# Fitting a nanobody to the helical face of a DUF1311 protein

The site on this DUF1311 domain-containing protein from Alphaproteobacteria poses a problem of mixed chemistry. Its helices set aliphatic and aromatic side chains among amides and charged groups, so a binder has to cover nonpolar surface while leaving the polar neighbours with partners or access to water.

Target sequence: MFATLVGLVGLAPAAWADDCANASDQATMNECADKSLKASDTELNTLYKQIEARLKDDQDTTKLLIAAQKAWIAFRDAECDFSAAGVTGGTAYPMIVLLCRDNLTQNRVKDFKGYLSCQEGDLSCPLPPVN

Starting nanobody: EVQLVESGGGLVQAGGSLRLSCAASGFTVSLTDMYWYRQAPGKEREWVAAIDVDGEINYADSVKGRFTISRDNSKNTVYLQMNSLKPEDTAVYYCNVLAFVGVTSLRDYWGQGTQVTVSS

Modelled complex:
């Protein structure tokens, strides 16, 4: 029995990772920060859809998720404006804002992964058990 | 895709009534705050009414006691019942929602608007 796996080779992410490992000019570093943020945004969207699906029969908890996510967006934007205030108008400003947003987004990804993997009986788990 | 479609506008005499509808698609009205705005010719768009996810309702002072916002979750529709209409209520009325674009952005969505004209 021959199983043929046709894998899509993701060459672009590996090539960009290599370029970013050697980035030395501000334009390339800005681009690398943007790429990293786009990747963490995409992962957060995927995890949110999984959480939303687990809550399909619980509108009250879904309302809490939506409210928390709206508050998180507001916090991320305000925090990154604050933390980048010292470089406003400089050539590094886009990179500093993007790195700040990316860090906060990666932390939110960790939170969502925690919600999706919490065990039955965990009092701090907002999602129904998997099994 | 998020869409809002207003209807129910028209010409009415002062003291009359109209009911506006806002049919929503691409999101669930019971899970978000919904708003009515209006814009008279040559004026800024102004807030009129809101119903939040918890069913709490708020009105602009100029319409309080005359206008009623409600929703029908089975039709995914929000209404604005307008009673005791005055000529100063003449405007294009818009439905509005602040909804996710992905889960890392929010955007205001607006319908096309529906004209309300109150004759004296």

Structures and outcomes are computed rather than measured, with each effect found by comparing how a structure prediction model rates two interfaces. Every mutant is built on the template, meaning the best design so far, and judged against it. All mutations are in the binder, and numbering runs sequentially along each chain, following no antibody scheme.

## Gly102 to Ser and Asp108 to Asn

Gly102 to Ser and Asp108 to Asn, both in CDR3, have a positive predicted effect, and this mutant becomes the template. Position 102 only grazes target Asn45 before and after, while 108 makes no lasting contact. The gains lie elsewhere: binder Thr32 and the backbone of binder Leu98 now hydrogen bond to target Lys70, and Val53 in CDR2 rests against target Lys63. A less flexible loop or the loss of a charge may settle the binder, but neither mutation can be credited alone.

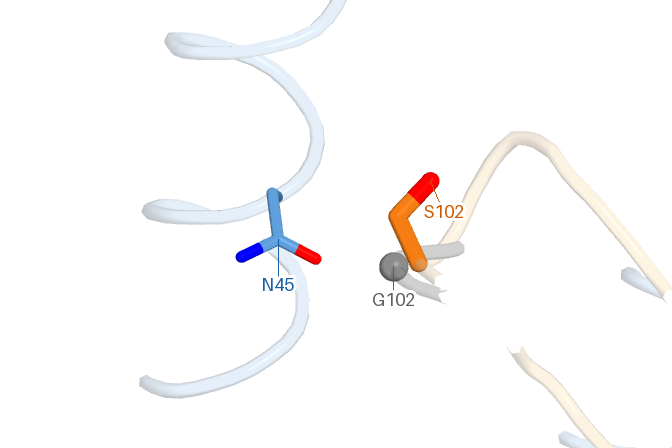
Gly102 to Ser beside target Asn45, with the old side chain in gray, the new one in orange and target residues in blue. Throughout, dashed lines are the polar contacts of just the one model drawn; a bond that most other predictions lack is treated as absent in the text.

## Phe100 to Leu

For Phe100 to Leu in CDR3, the predicted effect is negative, so Phe stays. Its ring spans target Ile66, Gln69, Lys70 and Ile73, whereas Leu reaches only Gln69. Binder Val103 picks up target Phe112, but binder Thr104 loses its hydrogen bond to target Asp41. Hydrophobicity alone seems insufficient here, probably because it takes a broad ring to cover successive turns of the helix.

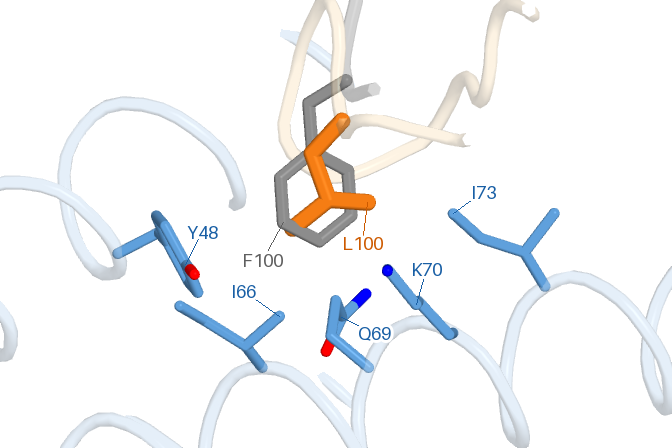
Phe100 to Leu with target Tyr48, Ile66, Gln69, Lys70 and Ile73.

## Ser30 to Gly

Ser30 to Gly in CDR1 is neutral in the prediction and is not kept. Ser brushes target Gln59 and Lys63, and Gly brushes only Lys63. In this template the hydroxyl appears to contribute little.

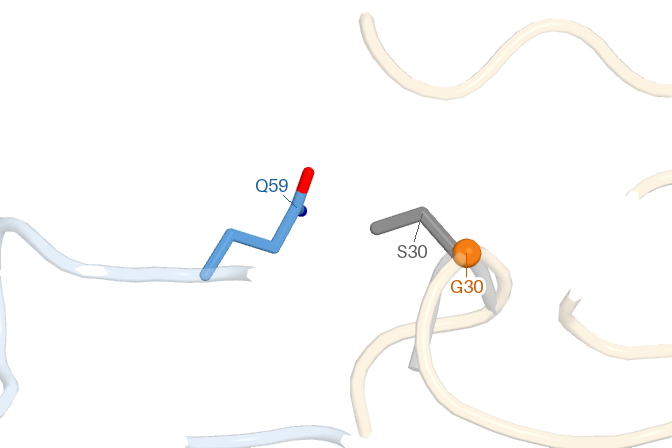
Ser30 to Gly beside target Gln59.

## Val103 to Leu

The predicted effect of Val103 to Leu in CDR3 is strongly negative, and the template keeps Val. Val nestles among target Leu44, Asn45, Tyr48 and Gln69, with its backbone hydrogen bonded to Asn45 and Gln69. The mutant cannot be placed reliably, so there are no new contacts to interpret. Plausibly the longer side chain overfills a snug recess and lifts the backbone away from its partners.

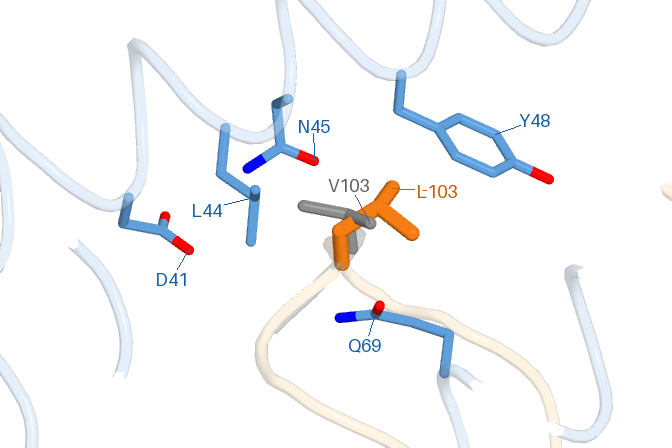
Val103 to Leu with target Asp41, Leu44, Asn45, Tyr48 and Gln69.

## Leu31 to Asp and Leu98 to Arg

Combining Leu31 to Asp in CDR1 with Leu98 to Arg in CDR3 gives a strongly negative predicted effect, and both are dropped. Binder Leu31 lies across target Gln59, Thr62, Lys63 and Ile66, of which the short, charged Asp retains only Ile66. Position 98 keeps its backbone hydrogen bond to target Lys70. Lost packing and a new positive charge near that lysine are both possible costs.

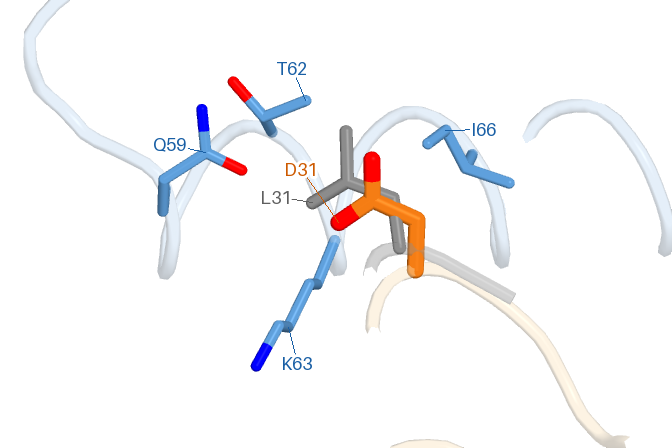
Leu31 to Asp with target Gln59, Thr62, Lys63 and Ile66.

## Thr32 to Ile and Thr104 to Tyr

With Thr32 to Ile in CDR1 and Thr104 to Tyr in CDR3, the predicted effect is strongly negative, leaving the template unchanged. Ile32 trades a hydrogen bond to target Lys70 for nonpolar contact. Tyr104 still touches target Asp41 and keeps the backbone bond to target Arg76, but it loses threonine's hydrogen bond to Asp41 and its packing against target Trp72. Each mutation removes a small, well-placed hydroxyl, and tyrosine's own probably sits too far out to substitute. Either change could account for the drop.

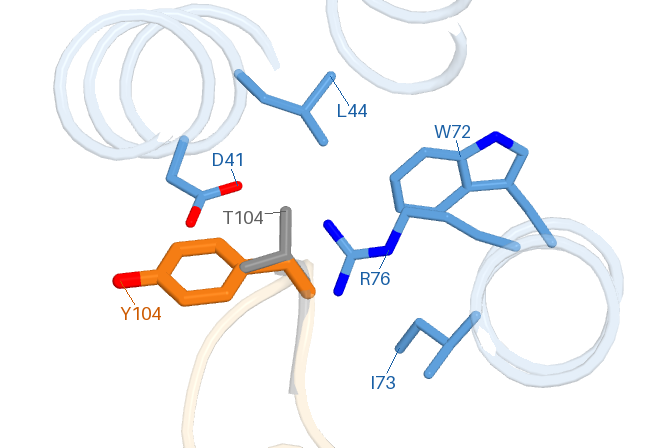
Thr104 to Tyr with target Asp41, Leu44, Trp72, Ile73 and Arg76.

## Ser30 to Asn and Phe100 to Tyr

Ser30 to Asn together with Phe100 to Tyr has a negative predicted effect and is not carried forward. Asn30 gains a hydrogen bond to target Gln59, and Tyr100 both bonds to and leans on target Tyr48. However, the ring leaves target Ile66 and Lys70, binder Leu31 loses target Gln59, and binder Val103 no longer packs against target Gln69. The added hydrogen bonds apparently fail to repay the packing that is lost.

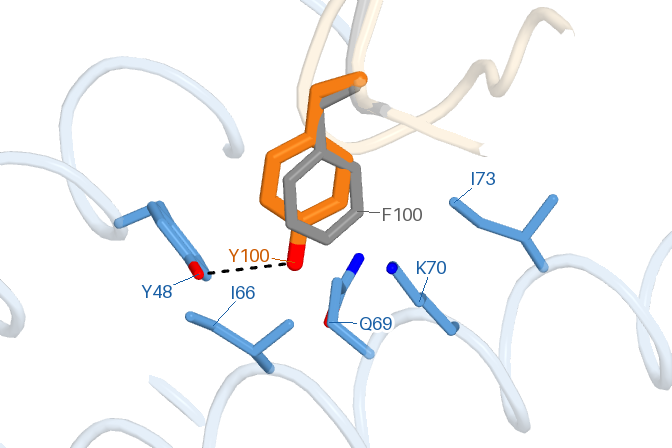
Phe100 to Tyr with target Tyr48, Ile66, Gln69, Lys70 and Ile73.

## Ser30 to His and Leu106 to Glu

The prediction is strongly negative for Ser30 to His with Leu106 to Glu in CDR3, and neither is kept. His30 lies against target Gln59 and hydrogen bonds to it. Glu106 forms a salt bridge with target Lys70 but gives up leucine's contact with target Ile73. Meanwhile binder Leu31 loses Gln59, and binder Thr32 loses its bond to Lys70. Both new residues may be competing for partners that the binder already engages, while leaving nonpolar surface less covered.

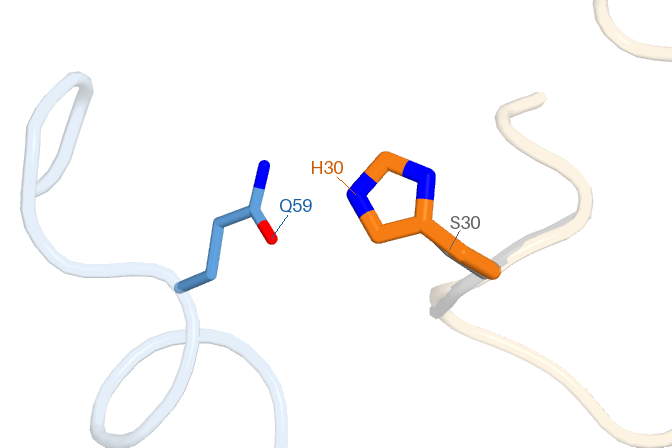
Ser30 to His beside target Gln59.

## Ser105 to Tyr

Ser105 to Tyr in CDR3 leaves the prediction essentially unchanged, so the template stands. Both residues only skim target Ile73. The added ring seems to find nothing to cover, even though its neighbours in the loop sit in the interface.

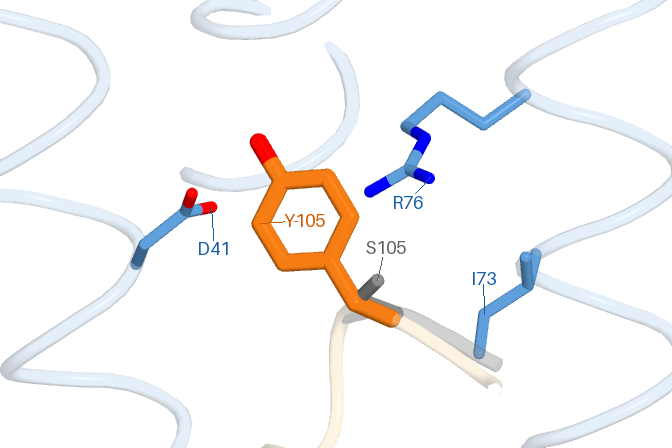
Ser105 to Tyr with target Asp41, Ile73 and Arg76.

## Leu31 to Asp and Leu98 to Asn

When Leu31 to Asp is paired with Leu98 to Asn, the predicted effect is negative and the mutant is set aside. Asp31 again holds only target Ile66, and the backbone at 98 still bonds to target Lys70. This mutant differs from the earlier Asp31 mutant only at 98, and its penalty is milder, so Asn is better tolerated than Arg in this background. That fits charge repulsion near Lys70, although the contacts themselves show no difference.

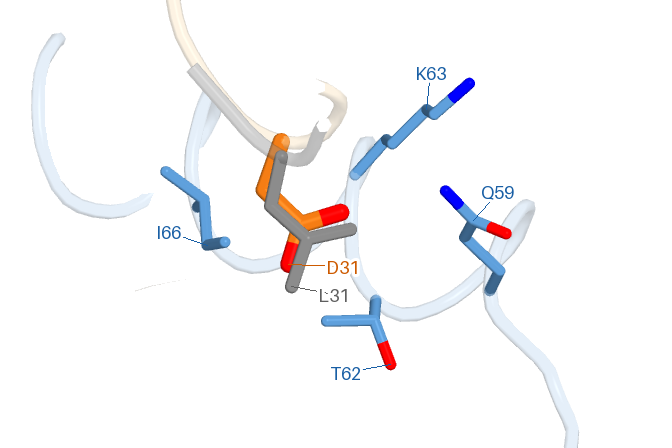
Leu31 to Asp facing target Gln59, Thr62, Lys63 and Ile66.

## Leu98 to Glu and Val101 to Glu

The predicted effect of Leu98 to Glu with Val101 to Glu, both in CDR3, is positive, and the pair enters the template. The contacts do not explain it: Glu98 keeps the same backbone bond to target Lys70, position 101 has no stable contact either way, and binder Thr32 loses its hydrogen bond to Lys70. Longer-range attraction to the site's basic residues is a reasonable inference, consistent with Arg faring worse than Asn at 98. The share due to each glutamate is unknown.

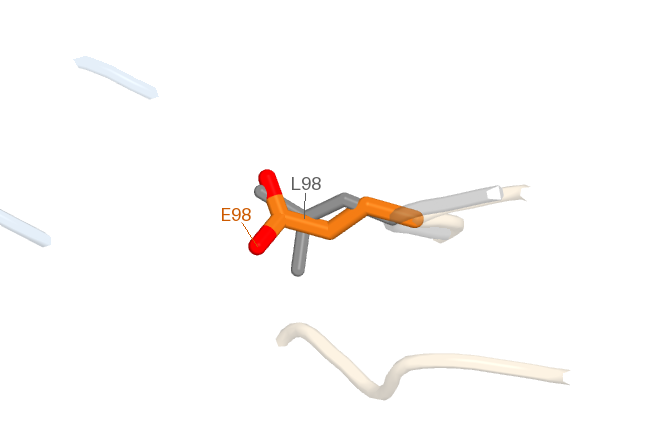
Leu98 to Glu, with no target residue near enough to be drawn.

## Thr104 to Arg and Leu106 to Val

Thr104 to Arg and Leu106 to Val produce a large negative predicted effect, so both are discarded. Arg104 makes a salt bridge with target Asp41 in place of threonine's hydrogen bond, and loses contact with target Trp72. The shorter Val106 reaches target Lys70 but not Ile73, and binder Val103 loses its backbone bond to target Asn45. A complementary charge seems unable to compensate for a loop that fits less closely.

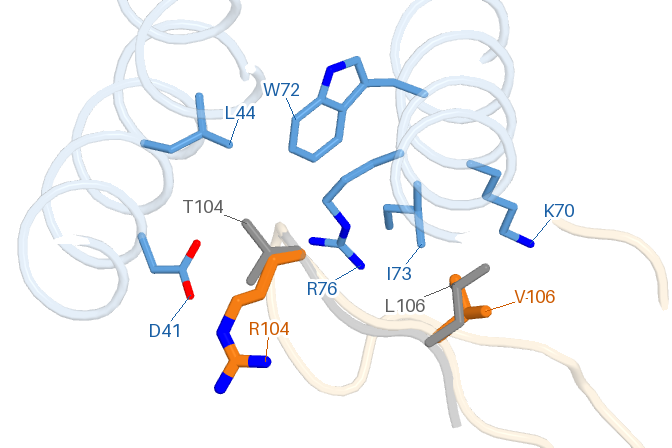
Thr104 to Arg and Leu106 to Val with target Asp41, Leu44, Lys70, Trp72, Ile73 and Arg76.

## Ser105 to Asp

For Ser105 to Asp the predicted effect is neutral, and Ser remains. Asp, like Ser, makes only glancing contact with target Ile73. With both an aromatic ring and an acid tolerated, this side chain probably faces mostly solvent.

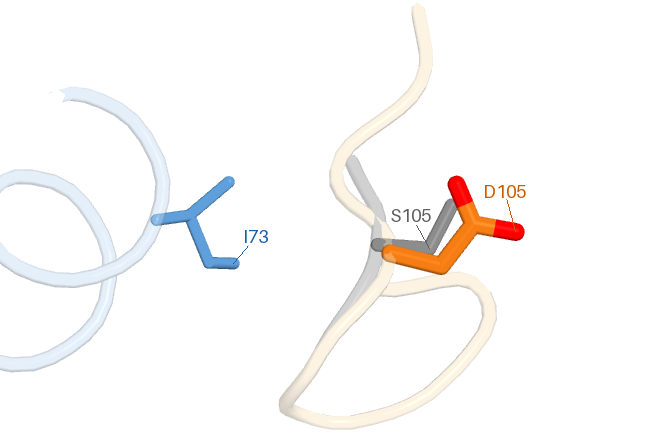
Ser105 to Asp beside target Ile73.

## Leu31 to Trp

Leu31 to Trp comes out negative in the prediction, and the template keeps Leu. Trp covers the same target residues, Gln59, Thr62, Lys63 and Ile66, and binder Thr32 even regains its hydrogen bond to target Lys70. These contacts do not account for the decline. The bulky indole reaches no new partner and may simply sit less comfortably.

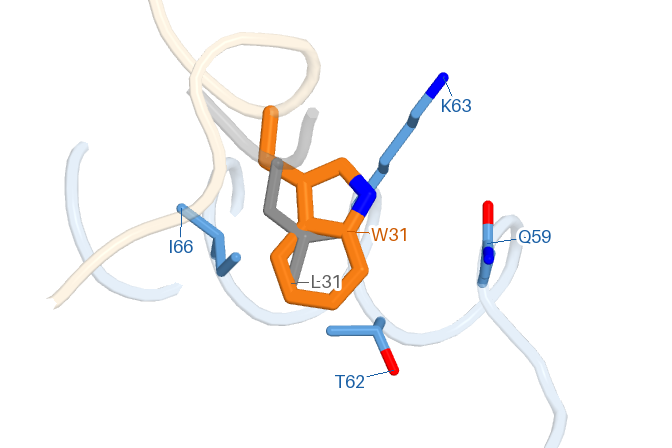
Leu31 to Trp with target Gln59, Thr62, Lys63 and Ile66.

## Phe100 to Asn and Val103 to Thr

Changing Phe100 to Asn and Val103 to Thr has a strongly negative predicted effect, and neither is retained. In the template these residues cover adjoining patches, around target Ile66 and Ile73 and around target Leu44 and Tyr48. The mutant yields no trustworthy arrangement of the complex. Asn removes the ring and Thr puts a hydroxyl where Val has a methyl, so loss of the nonpolar core is the likely cause, though the two mutations cannot be separated.

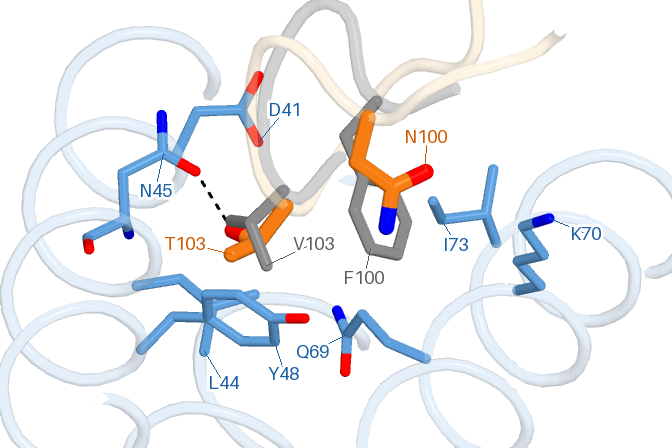
Phe100 to Asn and Val103 to Thr with target Asp41, Leu44, Asn45, Tyr48, Gln69, Lys70 and Ile73.

## Leu106 to Phe

With Leu106 to Phe the predicted effect is negative, so Leu stays. Phe touches target Lys70 but, despite its size, loses target Ile73. Binder Glu98 also loses its backbone bond to Lys70. Glu, Val and Phe at 106 all miss Ile73, which suggests that leucine's length and branching suit this spot.

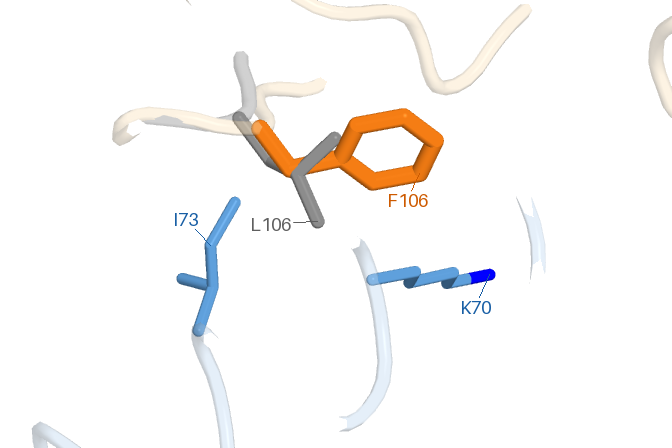
Leu106 to Phe with target Lys70 and Ile73.

## Thr32 to Glu

Thr32 to Glu has a positive predicted effect and joins the template. Thr32 makes only marginal contact with target Lys70 at this stage, whereas the longer Glu forms a salt bridge with it. Binder Ser30 also gains a hydrogen bond to target Gln59. Unlike Glu at 106, this acid reaches the lysine without replacing a hydrophobic side chain, which may be why the charge pair pays off.

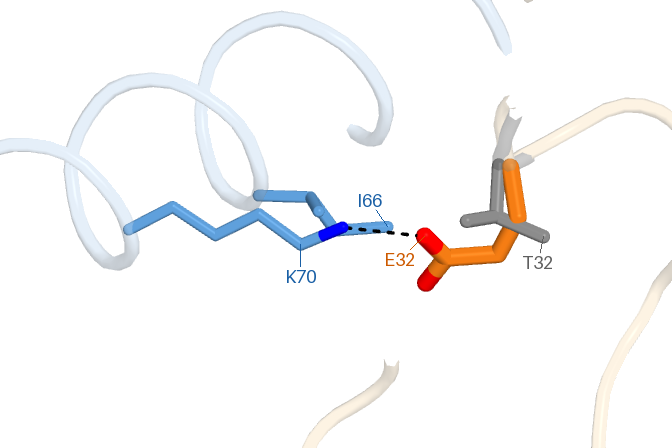
Thr32 to Glu with target Ile66 and Lys70.

## Thr28 to Leu and Ser102 to Thr

Thr28 to Leu in CDR1 and Ser102 to Thr in CDR3 make no appreciable predicted difference and are not adopted. Before and after, position 28 only grazes target Gln59 and position 102 only grazes target Asn45. Both appear to lie on the rim, where a little extra bulk changes little.

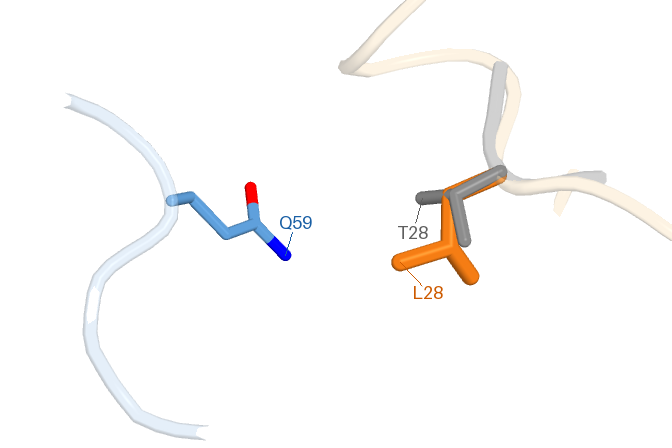
Thr28 to Leu beside target Gln59.

## The resulting design

The best design carries Thr32 to Glu, Leu98 to Glu, Val101 to Glu, Gly102 to Ser and Asp108 to Asn. Relative to the start, their combined predicted effect is strongly positive, and the interface is modelled with confidence.

Final sequence: EVQLVESGGGLVQAGGSLRLSCAASGFTVSLEDMYWYRQAPGKEREWVAAIDVDGEINYADSVKGRFTISRDNSKNTVYLQMNSLKPEDTAVYYCNVEAFESVTSLRNYWGQGTQVTVSS

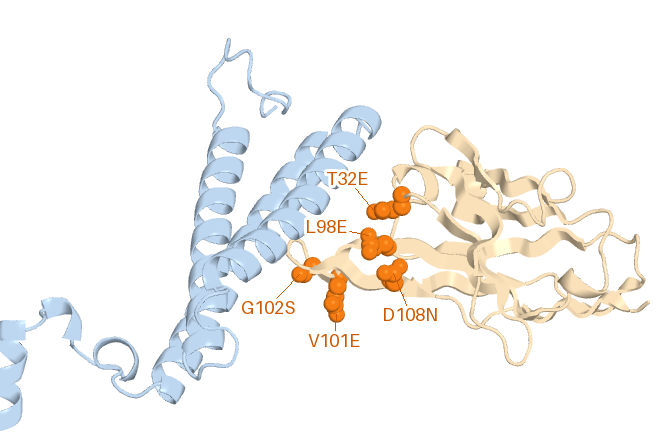
The whole final complex, with the target in pale blue, the binder in pale orange and side chains that differ from the start as orange spheres.

## What this target wants from a binder

The predictions favor a closely fitted nonpolar core. In CDR3, that means Phe100 across target Ile66, Gln69, Lys70 and Ile73, and a compact Val103 against target Leu44 and Tyr48, with its backbone bonded to target Asn45 and Gln69. Binder Thr104 offers a small hydroxyl to target Asp41, packing for target Trp72 and a backbone bond to target Arg76. Medium aliphatic side chains suit the flanks: binder Leu31 lies along the target helix from Gln59 to Ile66, and binder Leu106 rests on target Lys70, also reaching Ile73 in earlier templates.

Around this core, the predictions favor negative charge near target Lys70. The clearest case is binder Glu32, while Glu98 and Glu101 are supported only as a pair. Binder positions 28, 102 and 105 look permissive, and 30 tolerates Gly before Glu32 is introduced.

The changes to avoid are extra bulk at binder positions 31, 103 and 106, loss of the ring at 100 and, probably, positive charge at 98. Paired mutations also argue against polar replacements for the nonpolar core and against large residues at 104. On this surface, mutants that gain a hydrogen bond or salt bridge by replacing a well-packed side chain are consistently predicted to fare worse.